# Side-chain replacements in an antibody Fv against beta-L-arabinobiosidase

Target, from beta-L-arabinobiosidase (hypBA2) of Bifidobacterium longum subsp. longum: TNVDSASKSTTNVAKDADVTGTTYAEKDTNYPAKNAVDGKTVMESFWGTKGSENKTDTLNIKFKDGKQKIDDIRLYFYQSSSSQTISGYAEPANYKLEYQKDDGTWAPIADQVRTPNYAGANYNRIQFTPVETTTIRVTFTPQAGMAVGVKEIEAYNT

Starting Fv, with heavy (HC) and light (LC) chains each numbered sequentially: VH: QVQLVQSGAEVKKPGASVKVSCKAFGYTFTIYRLHWVRQAPGQGLEWVGWIHPNSGETNYAQKFQGRVTMTRDTSISTAYMELSRLRSDDTAVYYCARIWLAYDAFDIWGQGTMVTVSS VL: DIQMTQSPSSVSASVGDRVTIACRASESISSGLNWYQQRPGKAPQLLIYAASWLQSGVPSRFSGSGSGTDFTLTINSLQPEDFATYYCQQSWTYPGTFGGGTKLEIK

Backbone model:
């Protein structure tokens, strides 16, 4: 295994991550949290929060290969208004990125540059000052009256 | 060099309308939501609403629903807030502010526009 | 909506003093808290974001701390230009809400 600094720029370390600790998708058997880390960005494979009574929901991503250095996160949202039969989903009003420190506490990811700056309907790239961590989490605030669908979250060291 | 420049002070009678402008310099106008926040004399900050300059989508605080209209002209990088049926308690400084979405922080503020409503 | 309570509402202090201002949220907001400084007659300016990170250009005598519901802004070695009103703002959930402000007066 390549354990030194995780220098591979094309390796998505979030693929097949442990999503235990995700706040809602455990109740929605059609759109479970594992769909956000299965490596597929197609519209039928997403983690969905429809039916959640939470003000926000958090997707928890524990990397399967342990501690990784990352500086680049990509988020792909599902949007009902642009497609077909599954209703009530739109990109979030906003999202907050955090990483877990070695002592188990959480810190915000600093110095984020987002492309696009708003949560885009599909693809979103977030570049930041590198962190070394085993786990990231993303907390989503939905648009009023909508649910959040995450087709994929990816993490890279670029 | 990033800045927001607002139109000048206004004096209005009750029942009138006011339209305040906010022109953006030094950044791409369409990629940041623009918020409006007001401050009555001697009081704290009160959120009025926001506009998404690219789409024109708006969201208003319930208190102002039906009386406020936010618009923009992307060709001149300018946002507008119009408040109708003015009352004396609408007397305040009105600010536009850009939001830094990663932290939902207002990182750039206009200089403010004093609107005075008096008979 | 999340309610933000600032204390004290005002404080008088001398140049060189250490001043601490508190902000309490009605429910957990993690580290989603921003601080603003408003000098008399001026627009507010962002001072601290994400509870503890200084905005570019802000002197190191300012610091923020806290997580969850209890947050503080500290000014170490107060300067004449620091007299202002300070506002906290929760930024964890929509709609973001401001505290009532703390006016800092220099003796």

All structures and binding effects were computed rather than measured.

## 1. LC G32H + LC Y49V

The starting design, the first reference, had no reliable pose, so any contacts of LC Gly32 in CDR-L1 and framework LC Tyr49 were unknown. The variant's predicted affinity decreased. Its pose was also uncertain, leaving the decline unexplained.

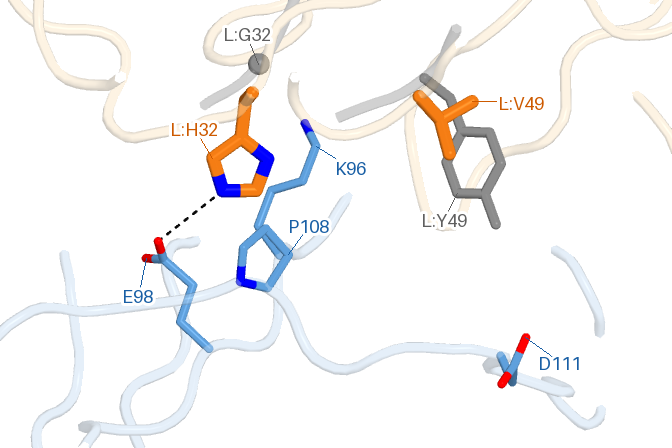
LC G32H + LC Y49V, with old side chains gray, new ones orange, and target Lys96, Glu98, Pro108 and Asp111 blue. Only one of the repeated predictions is pictured each time, with dashes for its possible hydrogen bonds; the text goes by what most predictions agree on, which may be fewer bonds.

## 2. HC Y32V + HC H52V

Valine replaced HC Tyr32 in CDR-H1 and HC His52 in CDR-H2, neither with known contacts. Modelled binding was weaker than that of the reference. Removing the rings may have cost packing surface, but no dependable pose emerged to support this.

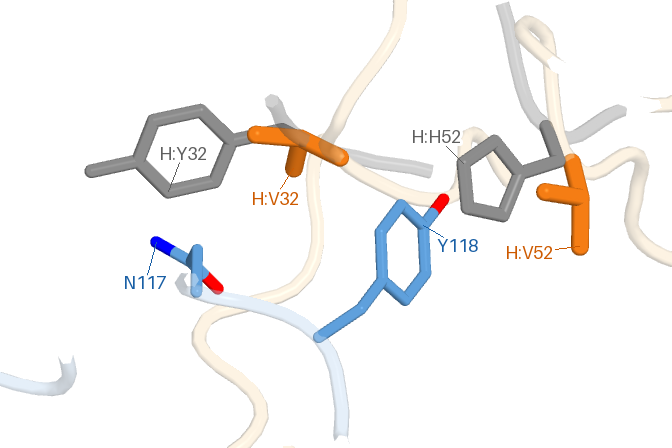
HC Y32V + HC H52V, with target Asn117 and Tyr118.

## 3. HC L101H + LC G32Y

HC Leu101 in CDR-H3 and LC Gly32 likewise had no assignable partners. With histidine and tyrosine in their places, predicted engagement was greatly enhanced, and this variant became the reference.

A defined pose appeared. HC His101 lay against target Asn94, Asn117 and Tyr118, hydrogen-bonding to the asparagines through its backbone, while LC Tyr32 rested on target Lys96 and Pro108. Rings with polar groups plausibly suited these partly polar surfaces, although this variant could not separate their contributions.

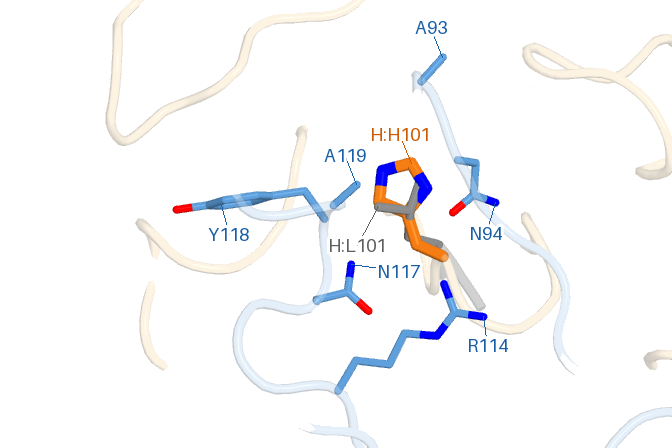
HC L101H, with target residues including Asn94, Arg114, Asn117 and Tyr118.

## 4. HC Y32I

Isoleucine replaced HC Tyr32, which had leaned on target Asn117. The computed call was no appreciable difference, and tyrosine stayed.

Isoleucine only grazed that asparagine, and CDR-H3 lost some contacts. Meanwhile LC Tyr32 bonded to the backbone of target Leu97 and LC Trp92 met target Glu98, perhaps compensating.

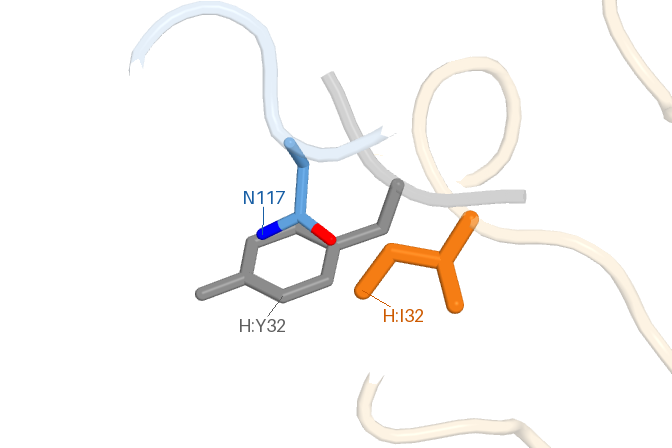
HC Y32I, with target Asn117.

## 5. HC Y103H

HC Tyr103 in CDR-H3 had hydrogen-bonded to the target backbone at Ile109, Asp111 and Gln112. The predicted verdict on histidine was strongly destabilizing for binding.

The Fv could no longer be placed reliably. Histidine is shorter and lacks the hydroxyl, so it probably could not anchor this target loop.

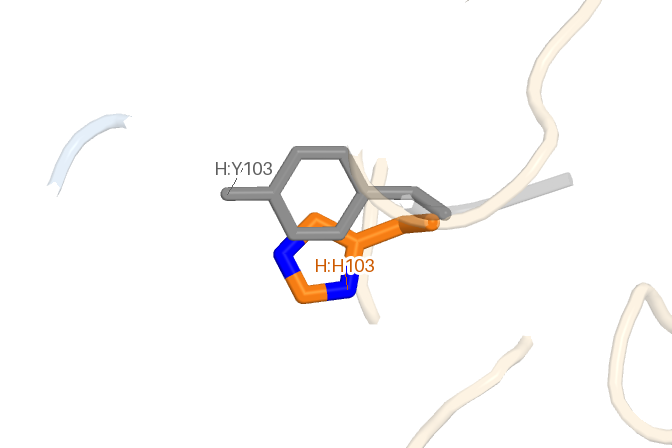
HC Y103H, with the old binder laid onto the new pose and no target residue close enough to draw.

## 6. LC G96H

LC Gly96 in CDR-L3 had made no consistent target contact. In the predictions, histidine there was probably a regression from the reference.

It found no lasting partner either. HC Arg33 and LC Tyr94 gained packing, but hydrogen bonds from HC Trp100 to target Gln112 and from HC His101 to target Asn117 disappeared. The added bulk may have shifted the interface without offering a contact of its own.

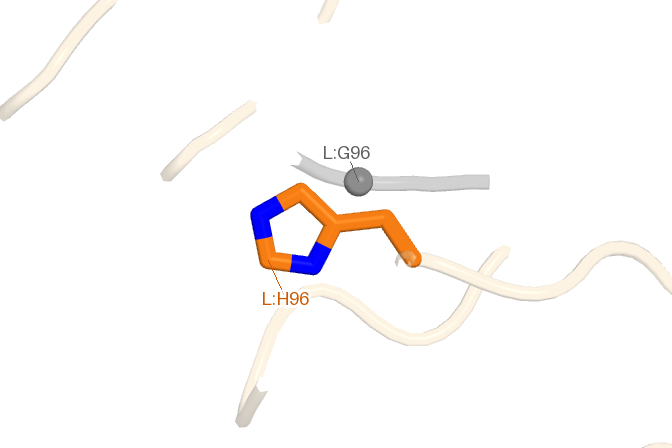
LC G96H, with no target residue near enough to draw.

## 7. LC Y32A

Alanine removed the LC Tyr32 ring that had covered target Lys96 and Pro108. The variant's predicted affinity was roughly maintained, and the reference was kept.

Alanine made no persistent contact, so the ring seemed dispensable. This pointed toward HC His101 as the main contributor in variant 3, though simply replacing the flexible glycine might also have helped.

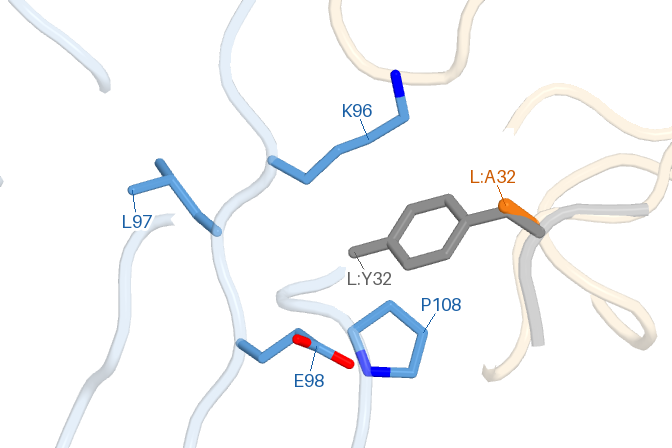
LC Y32A, with target Lys96, Leu97, Glu98 and Pro108.

## 8. LC G96Y

LC Gly96, still without a regular partner, became tyrosine. Modelled binding was stronger than that of the reference, and the replacement was carried forward.

LC Tyr96 and nearby LC Tyr94 both hydrogen-bonded to target Asn94, and HC Arg33 settled against target Ala93, although CDR-H3 gave up some hydrogen bonds. Tyrosine's length likely let it reach an amide that histidine had not engaged.

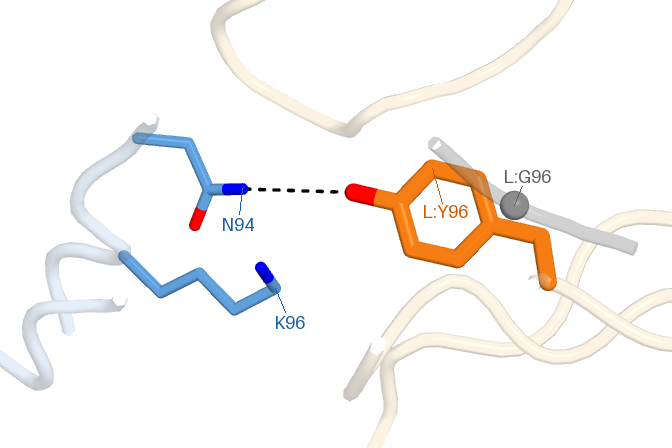
LC G96Y, with target Asn94 and Lys96.

## 9. HC R33L

HC Arg33 in CDR-H1 had touched target Ala93 and hydrogen-bonded to its backbone. With leucine there, engagement was expected to be impaired.

Leucine held no contact, and the bond between LC Tyr94 and target Asn94 vanished. A new salt bridge from LC Glu27 to target Lys55 apparently fell short of compensating. The position seemed to need a side chain able to reach the target.

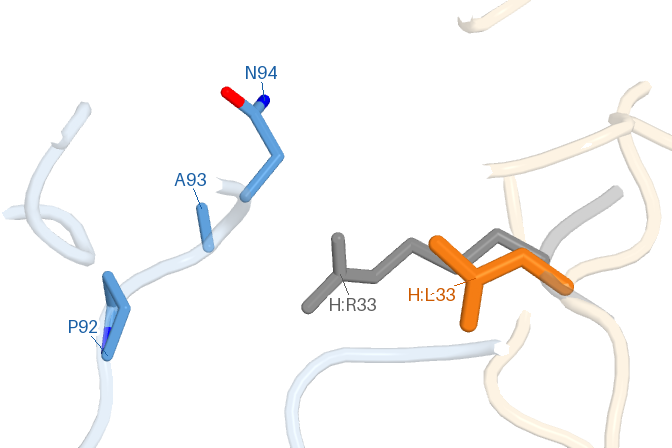
HC R33L, with target Pro92, Ala93 and Asn94.

## 10. HC W50I + HC H101I

HC Trp50 in CDR-H2 had lacked a stable partner, while HC His101 had lain against target Asn117 and Tyr118. The computed call on isoleucine at both was probably worse.

HC Ile50 remained unengaged, and HC Ile101 kept only target Tyr118. CDR-H1 contacts rearranged, and HC Tyr103 lost its bond to target Gln112. An aliphatic side chain may have suited target Asn117 less well than histidine, but either replacement could have been responsible.

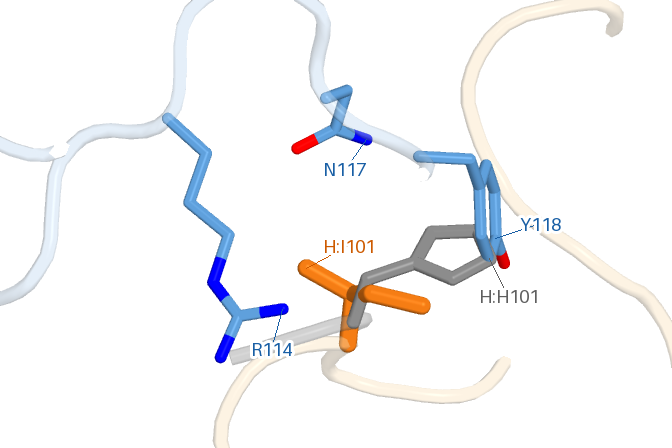
HC H101I, with target Arg114, Asn117 and Tyr118.

## 11. HC I31S + HC R33F

In CDR-H1, HC Ile31 had contacted target Tyr118, and HC Arg33 had held target Ala93. The predicted verdict was strongly stabilizing for binding, making this the new reference.

HC Phe33 now packed against target Tyr118, which also gained a hydrogen bond from the HC Thr30 backbone. HC Ser31 only brushed the surface. Phenylalanine plausibly supplied aromatic packing that leucine could not, with serine making room, but neither replacement was tested alone.

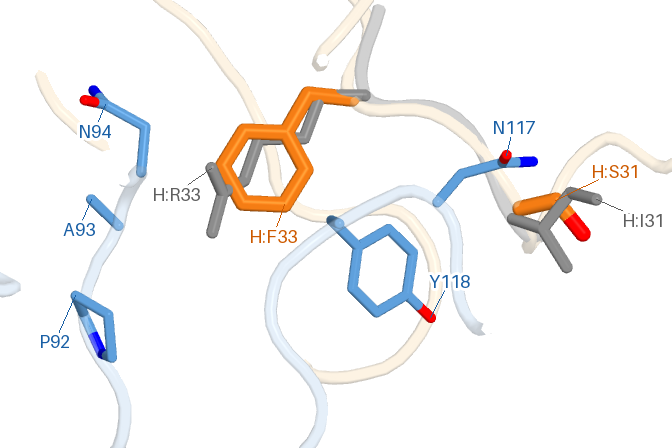
HC I31S + HC R33F, with target residues including Ala93, Asn117 and Tyr118.

## 12. HC A102Q + LC W53F

HC Ala102 in CDR-H3 had touched target Gln112, and LC Trp53 in CDR-L2 had spanned target Pro108 and Ala110. Predicted binding showed essentially no change from the reference, which was retained.

Glutamine additionally reached target Arg114, whereas the smaller phenylalanine kept only target Ala110. The effects may have cancelled, or both positions may have been tolerant.

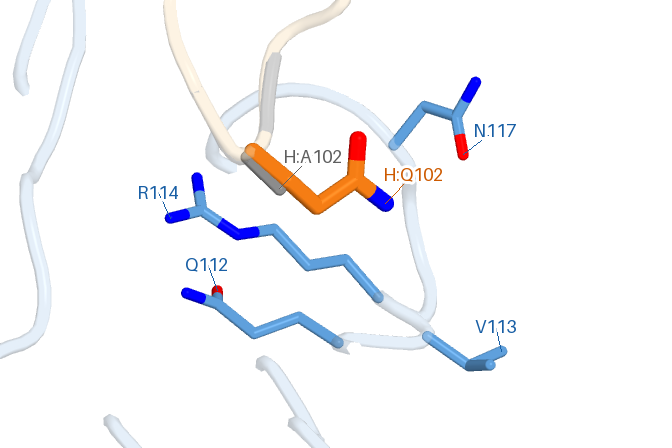
HC A102Q, with target Gln112, Val113, Arg114 and Asn117.

## 13. HC Y103S + LC Y94L

HC Tyr103 had bonded to the target backbone. LC Tyr94 in CDR-L3 had bonded to target Asn94 and Lys55 and touched target Thr141. The variant's predicted affinity decreased sharply.

Serine made no sustained contact, leucine kept only its backbone bond to target Lys55, and HC His101 lost its contacts too. Both replacements removed long, hydroxyl-tipped rings, though variant 5 suggested that losing HC Tyr103 could have sufficed.

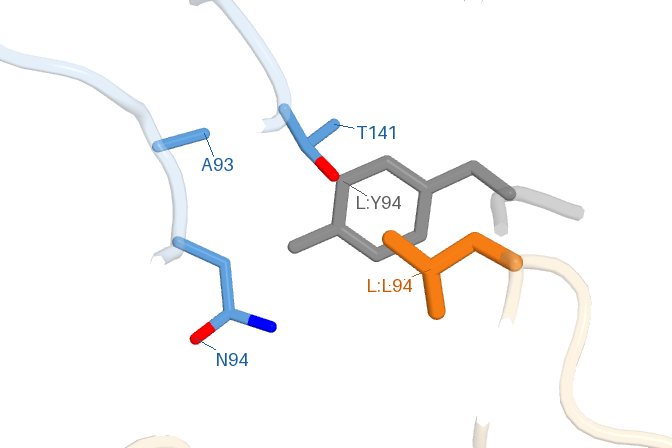
LC Y94L, with target Ala93, Asn94 and Thr141.

## 14. HC T30F + LC Y32N

HC Thr30 in CDR-H1 had bonded through its backbone to target Tyr118, and LC Tyr32 had covered target Lys96, Glu98 and Pro108. Modelled binding was on par with that of the reference, so neither replacement was kept.

HC Phe30 preserved the bond, presumably because it did not involve the side chain. LC Asn32 touched only target Lys96, again suggesting that the ring was optional.

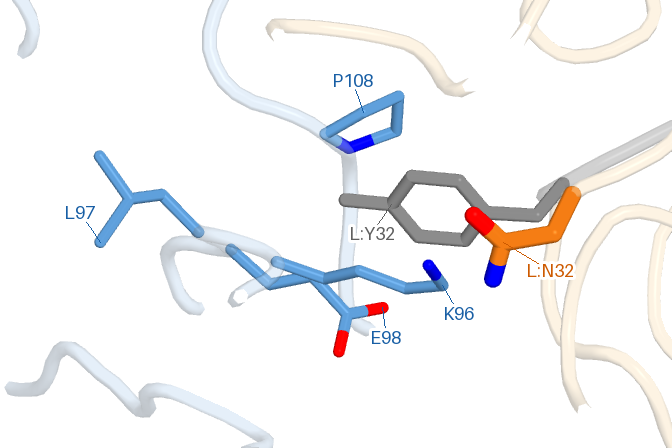
LC Y32N, with target Lys96, Leu97, Glu98 and Pro108.

## What the predictions favored

Variant 11 was the best design, with far better predicted binding than the start. It carried HC I31S + HC R33F + HC L101H + LC G32Y + LC G96Y.

Final sequence: VH: QVQLVQSGAEVKKPGASVKVSCKAFGYTFTSYFLHWVRQAPGQGLEWVGWIHPNSGETNYAQKFQGRVTMTRDTSISTAYMELSRLRSDDTAVYYCARIWHAYDAFDIWGQGTMVTVSS VL: DIQMTQSPSSVSASVGDRVTIACRASESISSYLNWYQQRPGKAPQLLIYAASWLQSGVPSRFSGSGSGTDFTLTINSLQPEDFATYYCQQSWTYPYTFGGGTKLEIK

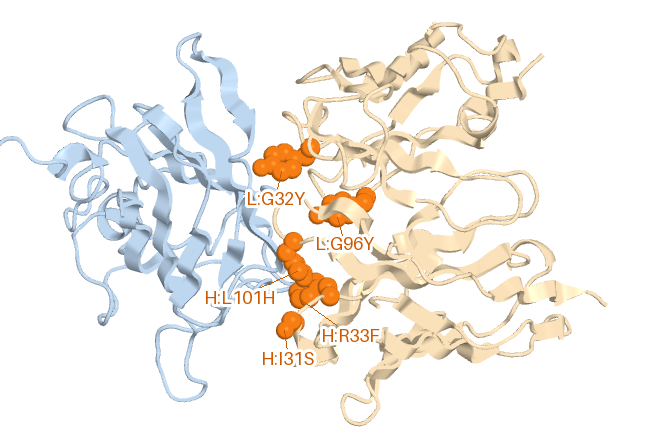
The final complex, with the target pale blue, the binder pale orange and side chains differing from the start as orange spheres.

The predictions most clearly favored tyrosine at HC 103, reaching the target backbone at Ile109, Asp111 and Gln112. Around target Asn117 and Tyr118, they favored rings: HC His101, possibly HC His52, and HC Phe33 paired with a small HC Ser31. Near target Asn94, they favored LC Tyr96 and probably LC Tyr94, although only the latter retained that contact in the final model. Salt bridges from HC Asp104 to target Lys96 and from LC Asp1 to target Lys55 were present but untested.

LC 32 accepted alanine or asparagine, and HC 30 and HC 32 showed some tolerance. The models argued against shortening HC Tyr103, against leucine at HC 33 and, less firmly, against histidine at LC 96 or aliphatic replacements for HC His101 and LC Tyr94.